# Substitutions in an antibody Fv against a META domain protein

The target was a META domain-containing protein from Leucobacter allii, possibly a single domain of the full protein. Its site was a largely acidic surface of strands and loops, bordered by a helix near the N-terminus.

Target sequence: MGNVQEDIVGTWRSEEPGAPELTFAEDGAVSGTDGCNRIVSRYTVAEDRAVIEAFATTKMACQGVDTWLGAASEAVPDGTELQILNSGGDAIGVLERVE

Starting Fv: VH: EVQLVQSGAEVKKPGASVKVSCKASGYTFTDHKISWVRQAPGQRLEWMGYISIRLNLIKYNEKFTGRVTITRDTSASTAYMELSSLRSEDTAVYYCAREFYKRGPRGVNFFDYWGQGTLVTVSS VL: DIQMTQSPSSLSASVGDRVTITCRASQDIYNYLNWYQQKPGKAPKLLLYYADNLESGVPSRFSGSGSGTDYTLTISSLQPEDFATYFCQQSKRLPRTFGGGTKVEIK

Modelled complex:
């Protein structure tokens, strides 16, 4: 029996340029950066994933940074990896657990 | 009894492609990832990538990006790995392995069941 | 990528000896380290996961220890069936990476 809430709470990051990052709080808040802009939202837990509301964000461009994480709609924890899907259900990237 | 049964050995010429199959049984195929790992003669094991079967989500080792394609057929409980533009240094035993996630306070991913290996020999 | 360095690359020991194999990661891997045994012509077999947890069916003479970047596999009393190559493998980050292996020869 898995507990998605316990698995997902914490900070997840990619080492790519911009170091995109999400932090999931126990209270349902989620925040971080898409590598260029701060992103802030809330999440709810479904069977095997977190469902993320559209981010409140600014739209700045940063040289050499892919801001793909701003399109995140669902996050599926799997060990030390967090699989990120967009609203169409497409895989858009992976973040790794931070400590 | 979890089993991963791989397709048989292959002999290929440089520039060809090879596709190795991995048929899973004894567990719910969609519950776990399948990783592909190779071992060239006298060399360390080298992770090539995995597929999350349920999500059809693939992650490649960048060393192989552009040459490796990992796919699955859920109706046949089978994963596939295709390596293109073969060179002699691609001669190796290719394994599929189930990547299991152990839940709990100290959760970890490990390879708990392995296929028997598929020897791919690339020679002119 | 996290590089995994094993030592020694090979060793010879007698039945009954205590054998120690070390594995060093290029950065902290927070005990996300597994150990495998591989006999000639066979696929690897999982021995330990998360640094020190024994996989089901693995004899208790196998044990693990360590933290941070430095990890150790110990065989407390070497048996004839323990002739094999042993590998560490980290699961902290992608790509998954393996140590170079330690060949244990009985004699």
């Amino acid at each position: 029996m898995g507990n998605v809430q316990e698995d997902i709470v914490g900070t997840w990051r990619s080492e790519e340029p911009g170091a995109p990052e999400l932090t999931f709080a126990e209270d349902g808040a989620v925040s971080g950066t898409d590598g260029c802009n701060r992103i802030v939202s809330r999440y709810t837990v479904a069977e095997d994933r977190a469902v993320i509301e559209a981010f409140a964000t600014t739209k700045m461009a940063c040289q050499g940074v892919d801001t793909w994480l701003g399109a995140a709609s669902e996050a599926v924890p799997d060990g030390t990896e967090l699989q990120i899907l967009n609203s169409g259900g497409d895989a858009i990237g992976v973040l790794e657990r931070v400590e | 009894e979890v089993q991963l049964v791989q397709s048989g050995a292959e002999v290929k010429k440089p520039g060809a492609s090879v596709k190795v199959s991995c048929k899973a049984s004894g567990y719910t195929f969609t519950d776990h990832k399948i990783s592909w790992v190779r071992q060239a003669p006298g060399q360390r094991l080298e992770w090539m990538g995995y597929i999350s079967i349920r999500l059809n989500l693939i992650k490649y080792n960048e060393k192989f990006t552009g040459r490796v394609t990992i796919t699955r057929d859920t109706s046949a409980s089978t994963a596939y790995m295709e390596l293109s533009s073969l060179r002699s240094e691609d001669t190796a035993v290719y394994y599929c392995a189930r990547e299991f996630y152990k839940r709990g306070p100290r959760g970890v991913n490990f390879f708990d069941y392995w296929g028997q290996g598929t020897l791919v020999t690339v020679s002119s | 990528d996290i590089q995994m360095t094993q030592s020694p690359s090979s060793l010879s020991a007698s039945v009954g000896d205590r054998v120690t194999i070390t594995c060093r990661a290029s950065q902290d891997i927070y005990n996300y380290l597994n150990w495998y045994q591989q006999k000639p012509g066979k696929a690897p077999k999982l021995l330990l996961y998360y640094a020190d947890n024994l996989e089901s069916g693995v004899p208790s003479r196998f044990s693990g220890s360590g933290s941070g970047t430095d990890y150790t596999l110990t065989i407390s009393s070497l048996q004839p069936e323990d002739f094999a190559t042993y590998f560490c493998q980290q699961s902290k980050r992608l790509p998954r990476t393996f140590g170079g292996g330690t060949k244990v020869e009985i004699k």

Structures and outcomes alike were computed, so every verdict came from a prediction rather than an experiment. Numbering runs sequentially along each chain, without an antibody scheme. Binder residues are marked heavy or light, and all others belong to the target.

The site centred on D78, G79, T80 and E81. Around them lay a less charged patch (V76, Q83, A91, V94), the C-terminal stretch from E96 to E99, and helix residue D7. Each variant was made from, and compared with, the working design, meaning the best one up to that point.

## 1. Light L94S

In CDR-L3, light L94 rested against E81 and hydrogen-bonded to E96 through its backbone. Serine in its place was predicted to strengthen binding and was carried forward.

Light S94 kept the backbone bond and added a hydrogen bond to E81, while heavy Y50 switched its hydrogen bond from Q83 to E81. A small hydroxyl probably suited that carboxylate better than a hydrocarbon did.

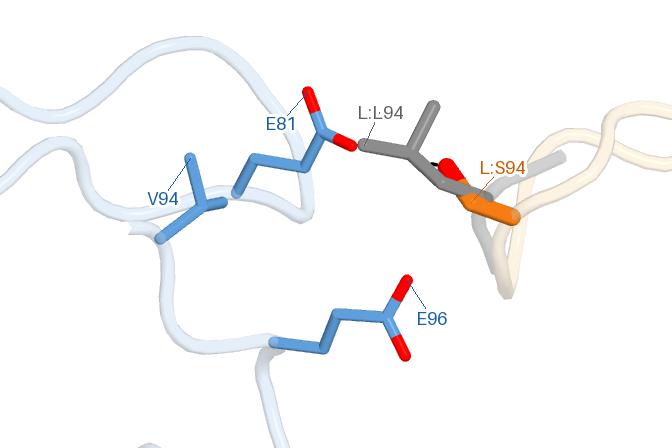
Light L94S with E81, V94 and E96, showing the old side chain in gray, the new one in orange and target residues in blue. Only one of the repeated predictions is pictured each time, with dashes for its possible hydrogen bonds; a bond that most other predictions lack is treated as absent in the text.

## 2. Heavy R106W

Heavy R106 in CDR-H3 hydrogen-bonded to the E99 backbone while lying near the similarly charged R97. Tryptophan was predicted to weaken binding greatly and was dropped.

The complex could not be placed reliably. Any relief of repulsion may have been outweighed by the loss of arginine's flexible reach.

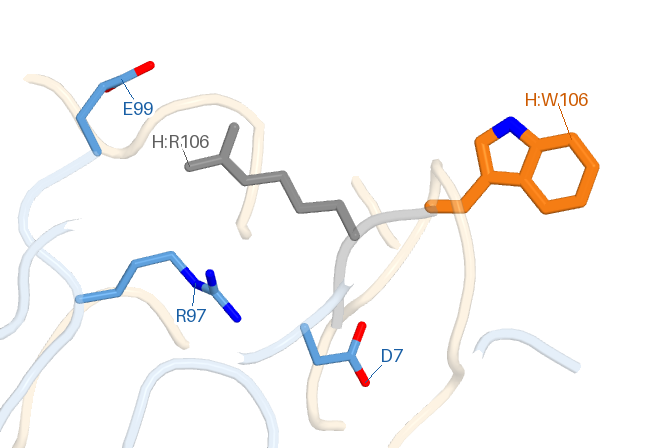
Heavy R106W, laid onto the earlier pose, with D7, R97 and E99.

## 3. Heavy N109S

Serine replaced heavy N109, a CDR-H3 residue that hydrogen-bonded to D78 and the T80 backbone. The prediction was for much weaker binding, so asparagine stayed.

No dependable pose emerged. Serine was plausibly too short to make the same bonds.

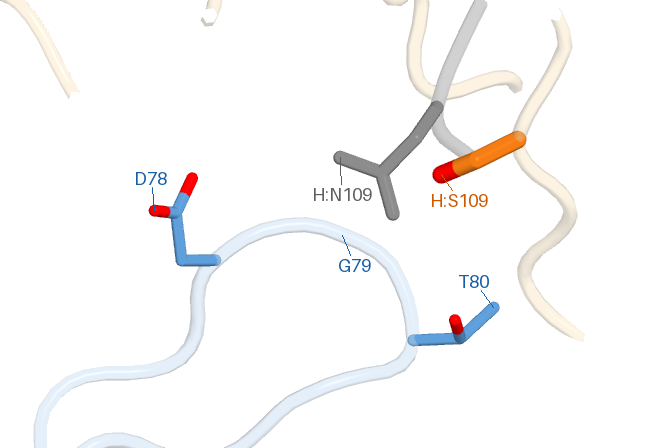
Heavy N109S beside D78, G79 and T80.

## 4. Heavy K33A

Heavy K33 in CDR-H1 lay against D78 and formed salt bridges with D78 and E81. Trimming it to alanine was predicted to weaken binding sharply, and lysine was retained.

The binding mode became uncertain, probably because a methyl group offered these carboxylates neither charge nor reach.

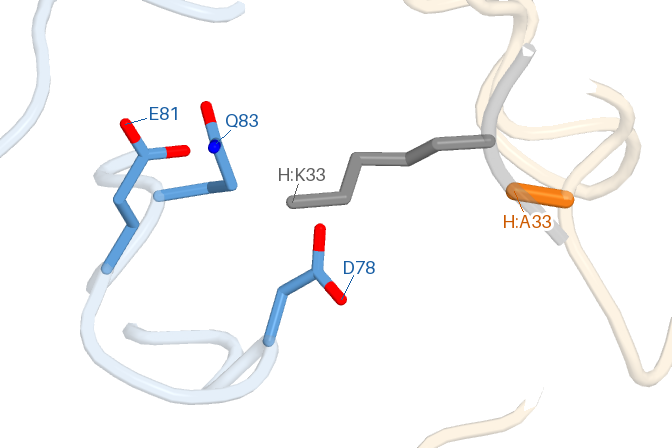
Heavy K33A with D78, E81 and Q83.

## 5. Heavy L57F

Heavy L57 in CDR-H2 covered Q83, A91 and V94. Phenylalanine was predicted to strengthen binding, and it joined light S94 in the working design.

The ring touched the same residues as leucine. Its broader surface may have fitted this uncharged patch more closely.

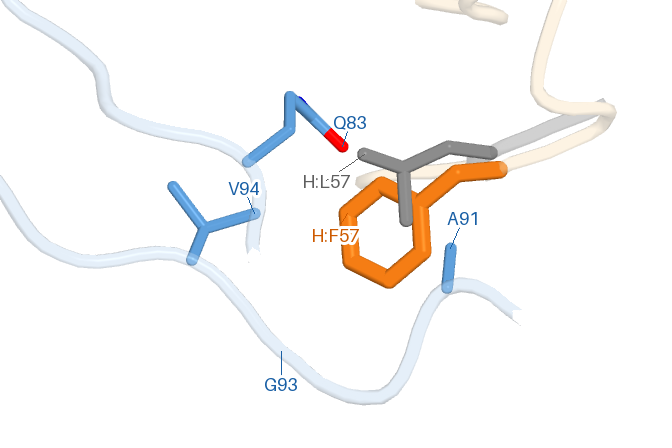
Heavy L57F with Q83, A91, G93 and V94.

## 6. Heavy N109Q

This substitution lengthened heavy N109, the amide bonded to D78 and the T80 backbone, by a methylene. Predicted binding weakened greatly, and the variant was set aside.

Glutamine engaged T80 more extensively but let go of D78. The pose shifted, and heavy Y101 lost contact with D7 and P77. Since serine had also fared poorly, asparagine's particular length seemed to matter.

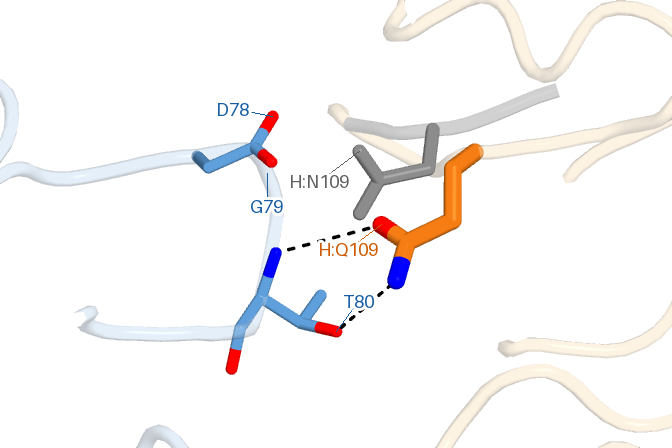
Heavy N109Q with D78, G79 and T80.

## 7. Heavy F57L and light Y32R

Heavy F57, over Q83, A91 and V94, reverted to leucine, while light Y32 in CDR-L1, against T80, became arginine. Together they were predicted to weaken binding substantially, and neither was kept.

Leucine touched only Q83. Arginine bonded to the E99 backbone but came close to R97. Reduced packing and charge repulsion could both have contributed.

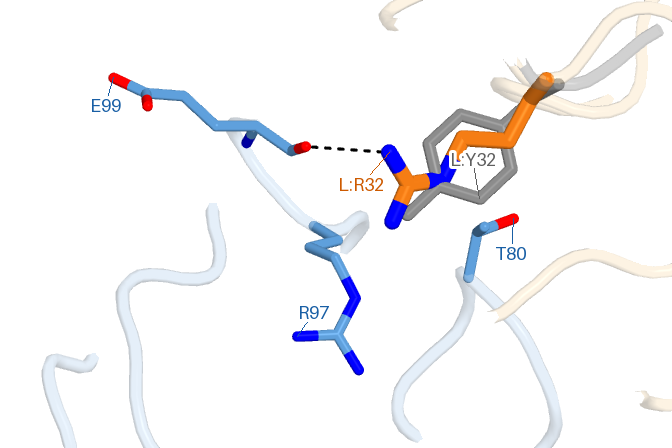
Light Y32R with T80, R97 and E99.

## 8. Heavy L55I and light R93Y

Heavy L55 in CDR-H2 contacted Q83 and L85, and light R93 in CDR-L3 formed salt bridges with E15 and E96. With isoleucine and tyrosine in their respective places, binding was predicted to be far weaker. Both were discarded.

There was no trustworthy pose to inspect. Lost charge pairing or isoleucine's different branching might have been responsible, but neither substitution was tested alone.

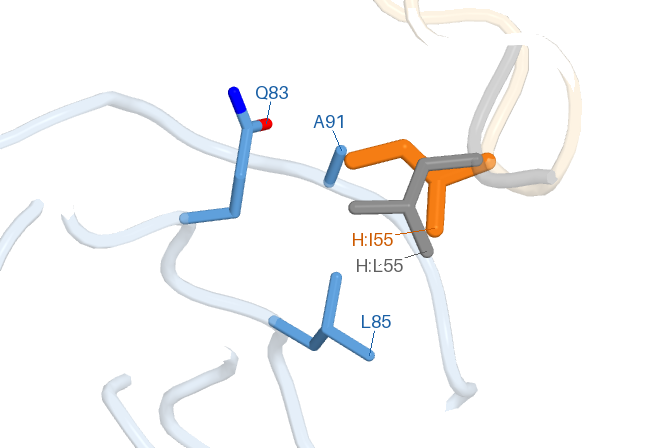
Heavy L55I, superimposed on the earlier pose, with Q83, L85 and A91.

## 9. Light S94L

Light S94, hydrogen-bonded to E81 and through its backbone to E96, went back to leucine. The reversal was predicted to weaken binding markedly, so serine remained.

Leucine preserved the backbone bond but merely leaned on E81, and heavy G104 lost its backbone bond to D7. As in the first variant, E81 appeared to prefer a small polar neighbour.

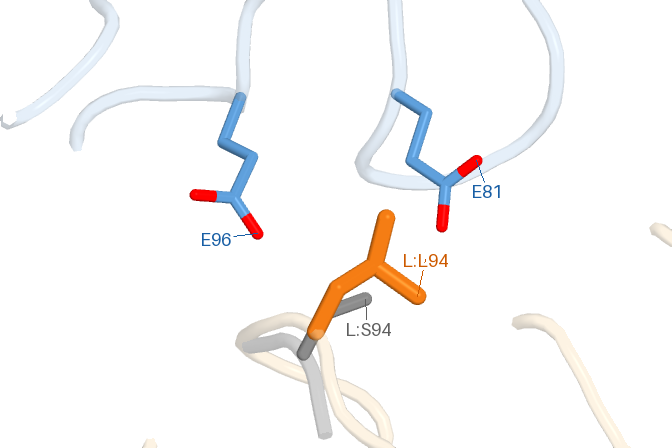
Light S94L beside E81 and E96.

## 10. Light Y32K and light R93Y

Lysine replaced light Y32 against T80, and tyrosine replaced light R93, the partner of E15 and E96. A large predicted weakening of binding ruled out the pair.

The Fv found no reliable placement. Both variants carrying light R93Y had now behaved this way, although losing the ring at light 32 could also explain this result.

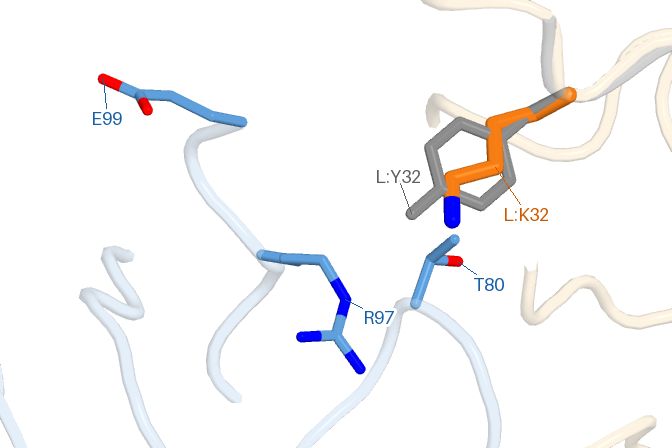
Light Y32K, laid onto the earlier pose, with T80, R97 and E99.

## 11. Light Y32W

Light Y32, resting on T80, was exchanged for a larger aromatic residue. Tryptophan was predicted to weaken binding considerably and was not adopted.

It still met T80 and also reached R97, while heavy Y101 lost contact with P77. These modest changes did not explain the size of the effect.

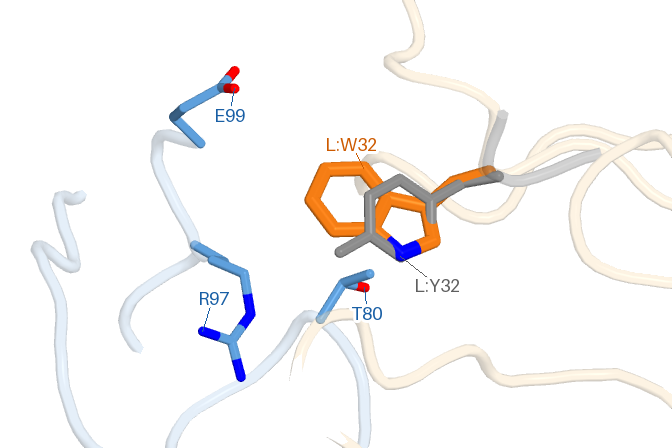
Light Y32W with T80, R97 and E99.

## 12. Heavy K33L and heavy Y101L

Leucine replaced both heavy K33, which bridged D78 and E81, and heavy Y101 in CDR-H3, which hydrogen-bonded to D7 and lay across D7, P77, D78 and G79. Binding was predicted to weaken severely, leaving the working design unchanged.

The pose was unresolved. Given the alanine result, losing the lysine may have been enough, and the share of heavy Y101L remained unknown.

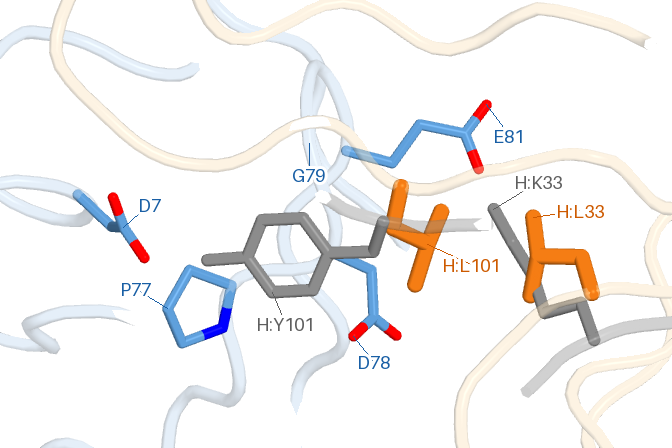
Heavy Y101L and heavy K33L with D7, P77, D78, G79 and E81.

## 13. Light Y32T

The ring of light Y32, next to T80, gave way to a small, branched threonine. This was predicted to weaken binding greatly, and tyrosine was retained.

Threonine still touched T80, but heavy Y101 parted from P77 and heavy G104 lost its bond to D7. With larger and smaller residues both disfavoured, tyrosine's shape may have helped seat the neighbouring loops.

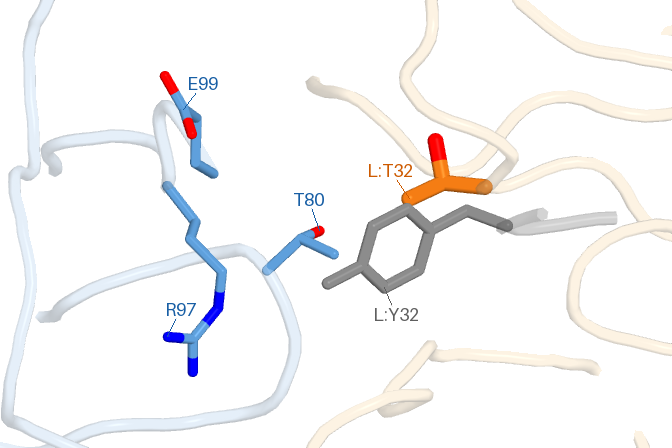
Light Y32T with T80, R97 and E99.

## 14. Heavy K33W

Tryptophan took the place of heavy K33, the salt-bridge partner of D78 and E81. Modelled binding was far weaker, and the variant was dropped.

As with alanine and leucine, no convincing complex formed. The common loss across these differently sized residues was positive charge, making it the likely cause.

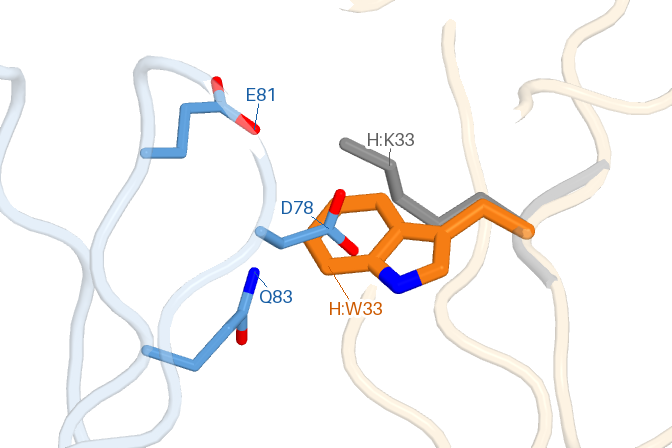
Heavy K33W, superimposed on the earlier pose, with D78, E81 and Q83.

## 15. Heavy Y101E and light R96P

Heavy Y101, spanning D7 and P77 through G79, became glutamate. Light R96 in CDR-L3, salt-bridged to E81, became proline. The pair was predicted to strengthen binding, and both entered the working design.

Glutamate touched D78 and hydrogen-bonded to the G79 backbone despite the nearby negative charges of D7 and D78. Proline made no persistent target contact. Meanwhile, heavy K59 gained a salt bridge to E81, and heavy P105 replaced heavy G104 in bonding to D7, now backbone to backbone. This reorganisation may have outweighed the apparently unfavourable charge changes, but neither substitution could be credited alone.

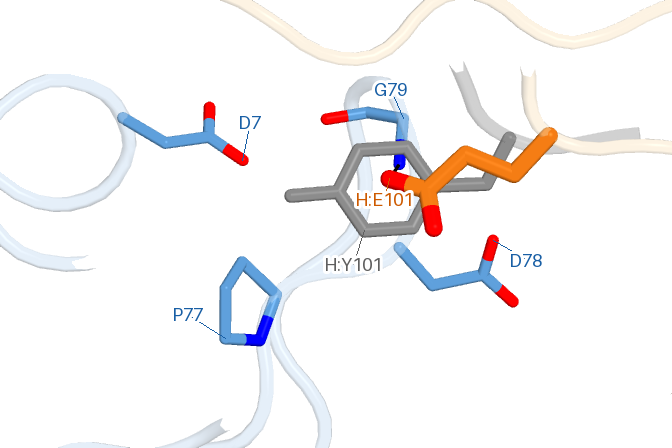
Heavy Y101E with D7, P77, D78 and G79.

## 16. Heavy N109Q and light P96R

Heavy N109, now bonded only to D78, became glutamine, and light P96, which had no stable target partner, reverted to arginine. The combination was predicted to weaken binding sharply and was rejected.

Arginine recovered its salt bridge to E81 as heavy K59 lost its own. Glutamine again traded D78 for contacts around T80, which might alone account for the decline.

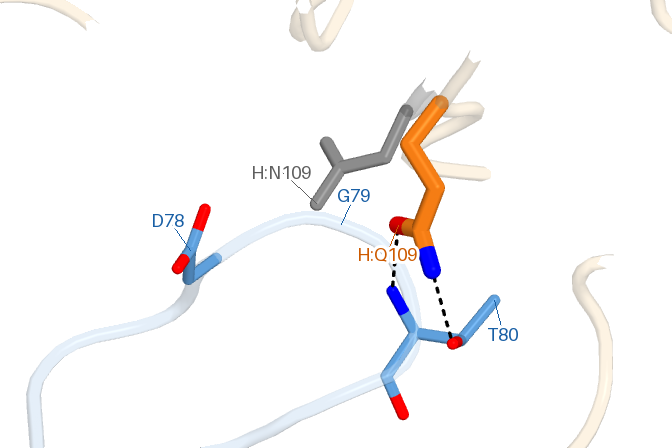
Heavy N109Q beside D78, G79 and T80.

## 17. Heavy N109S

Serine was tried in the updated working design at heavy N109, the hydrogen-bond partner of D78. Predicted binding weakened greatly, so asparagine stayed.

This time a pose was available, and serine had no lasting contact with the target. That supported the inference that it could not reach D78.

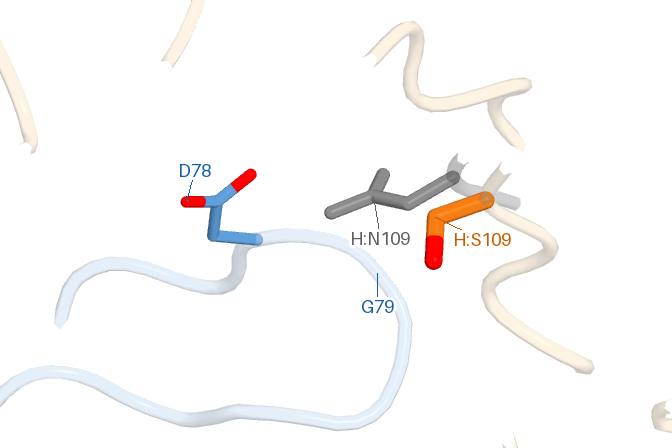
Heavy N109S with D78 and G79.

## 18. Heavy E101Y and heavy N109Q

Heavy E101, against D78 and bonded to the G79 backbone, reverted to tyrosine, while heavy N109, bonded to D78, became glutamine. The variant was predicted to bind far more weakly and was not kept.

Its pose was uncertain. Because heavy N109Q had already been costly alone, the result said little about tyrosine versus glutamate.

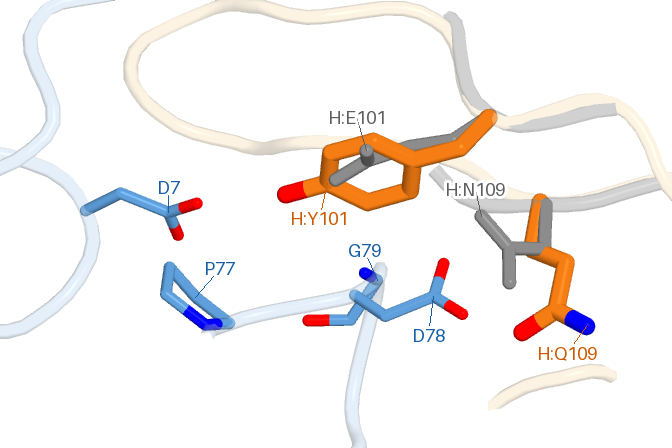
Heavy E101Y and heavy N109Q, laid onto the earlier pose, with D7, P77, D78 and G79.

## The final design

Variant 15 was the best overall, carrying heavy L57F, heavy Y101E, light L94S and light R96P. It was predicted to bind far more strongly than the starting Fv, and its interface was modelled with confidence.

Final Fv: VH: EVQLVQSGAEVKKPGASVKVSCKASGYTFTDHKISWVRQAPGQRLEWMGYISIRLNFIKYNEKFTGRVTITRDTSASTAYMELSSLRSEDTAVYYCAREFEKRGPRGVNFFDYWGQGTLVTVSS VL: DIQMTQSPSSLSASVGDRVTITCRASQDIYNYLNWYQQKPGKAPKLLLYYADNLESGVPSRFSGSGSGTDYTLTISSLQPEDFATYFCQQSKRSPPTFGGGTKVEIK

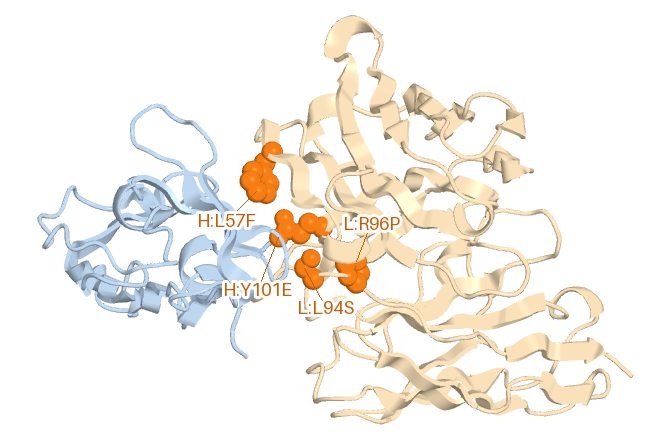
The final complex, with the target in pale blue, the binder in pale orange and side chains that differ from the start as orange spheres.

## What this target wants from a binder

The predictions favoured precise polar contacts around D78 and E81: lysine at heavy 33 to pair with both, and asparagine at heavy 109 to hydrogen-bond to D78. Heavy Y50 and heavy K59 also engaged E81, though neither was varied. Serine was preferred to leucine at light 94, even if only its backbone bond to E96 persisted in the final model.

Around that core, they favoured phenylalanine at heavy 57 over A91 and V94, tyrosine at light 32 against T80, and arginine rather than tryptophan at heavy 106 near the E99 backbone. Support for arginine at light 93 came only from paired substitutions, and heavy E101 and light P96 were supported only as a pair.

The predictions argued against removing the charge at heavy 33, lengthening or shortening heavy 109, or replacing the tyrosine at light 32. They also gave no support to adding positive charge simply because the site was acidic: the best design was less positive than the start, so placement appeared to matter more than net charge.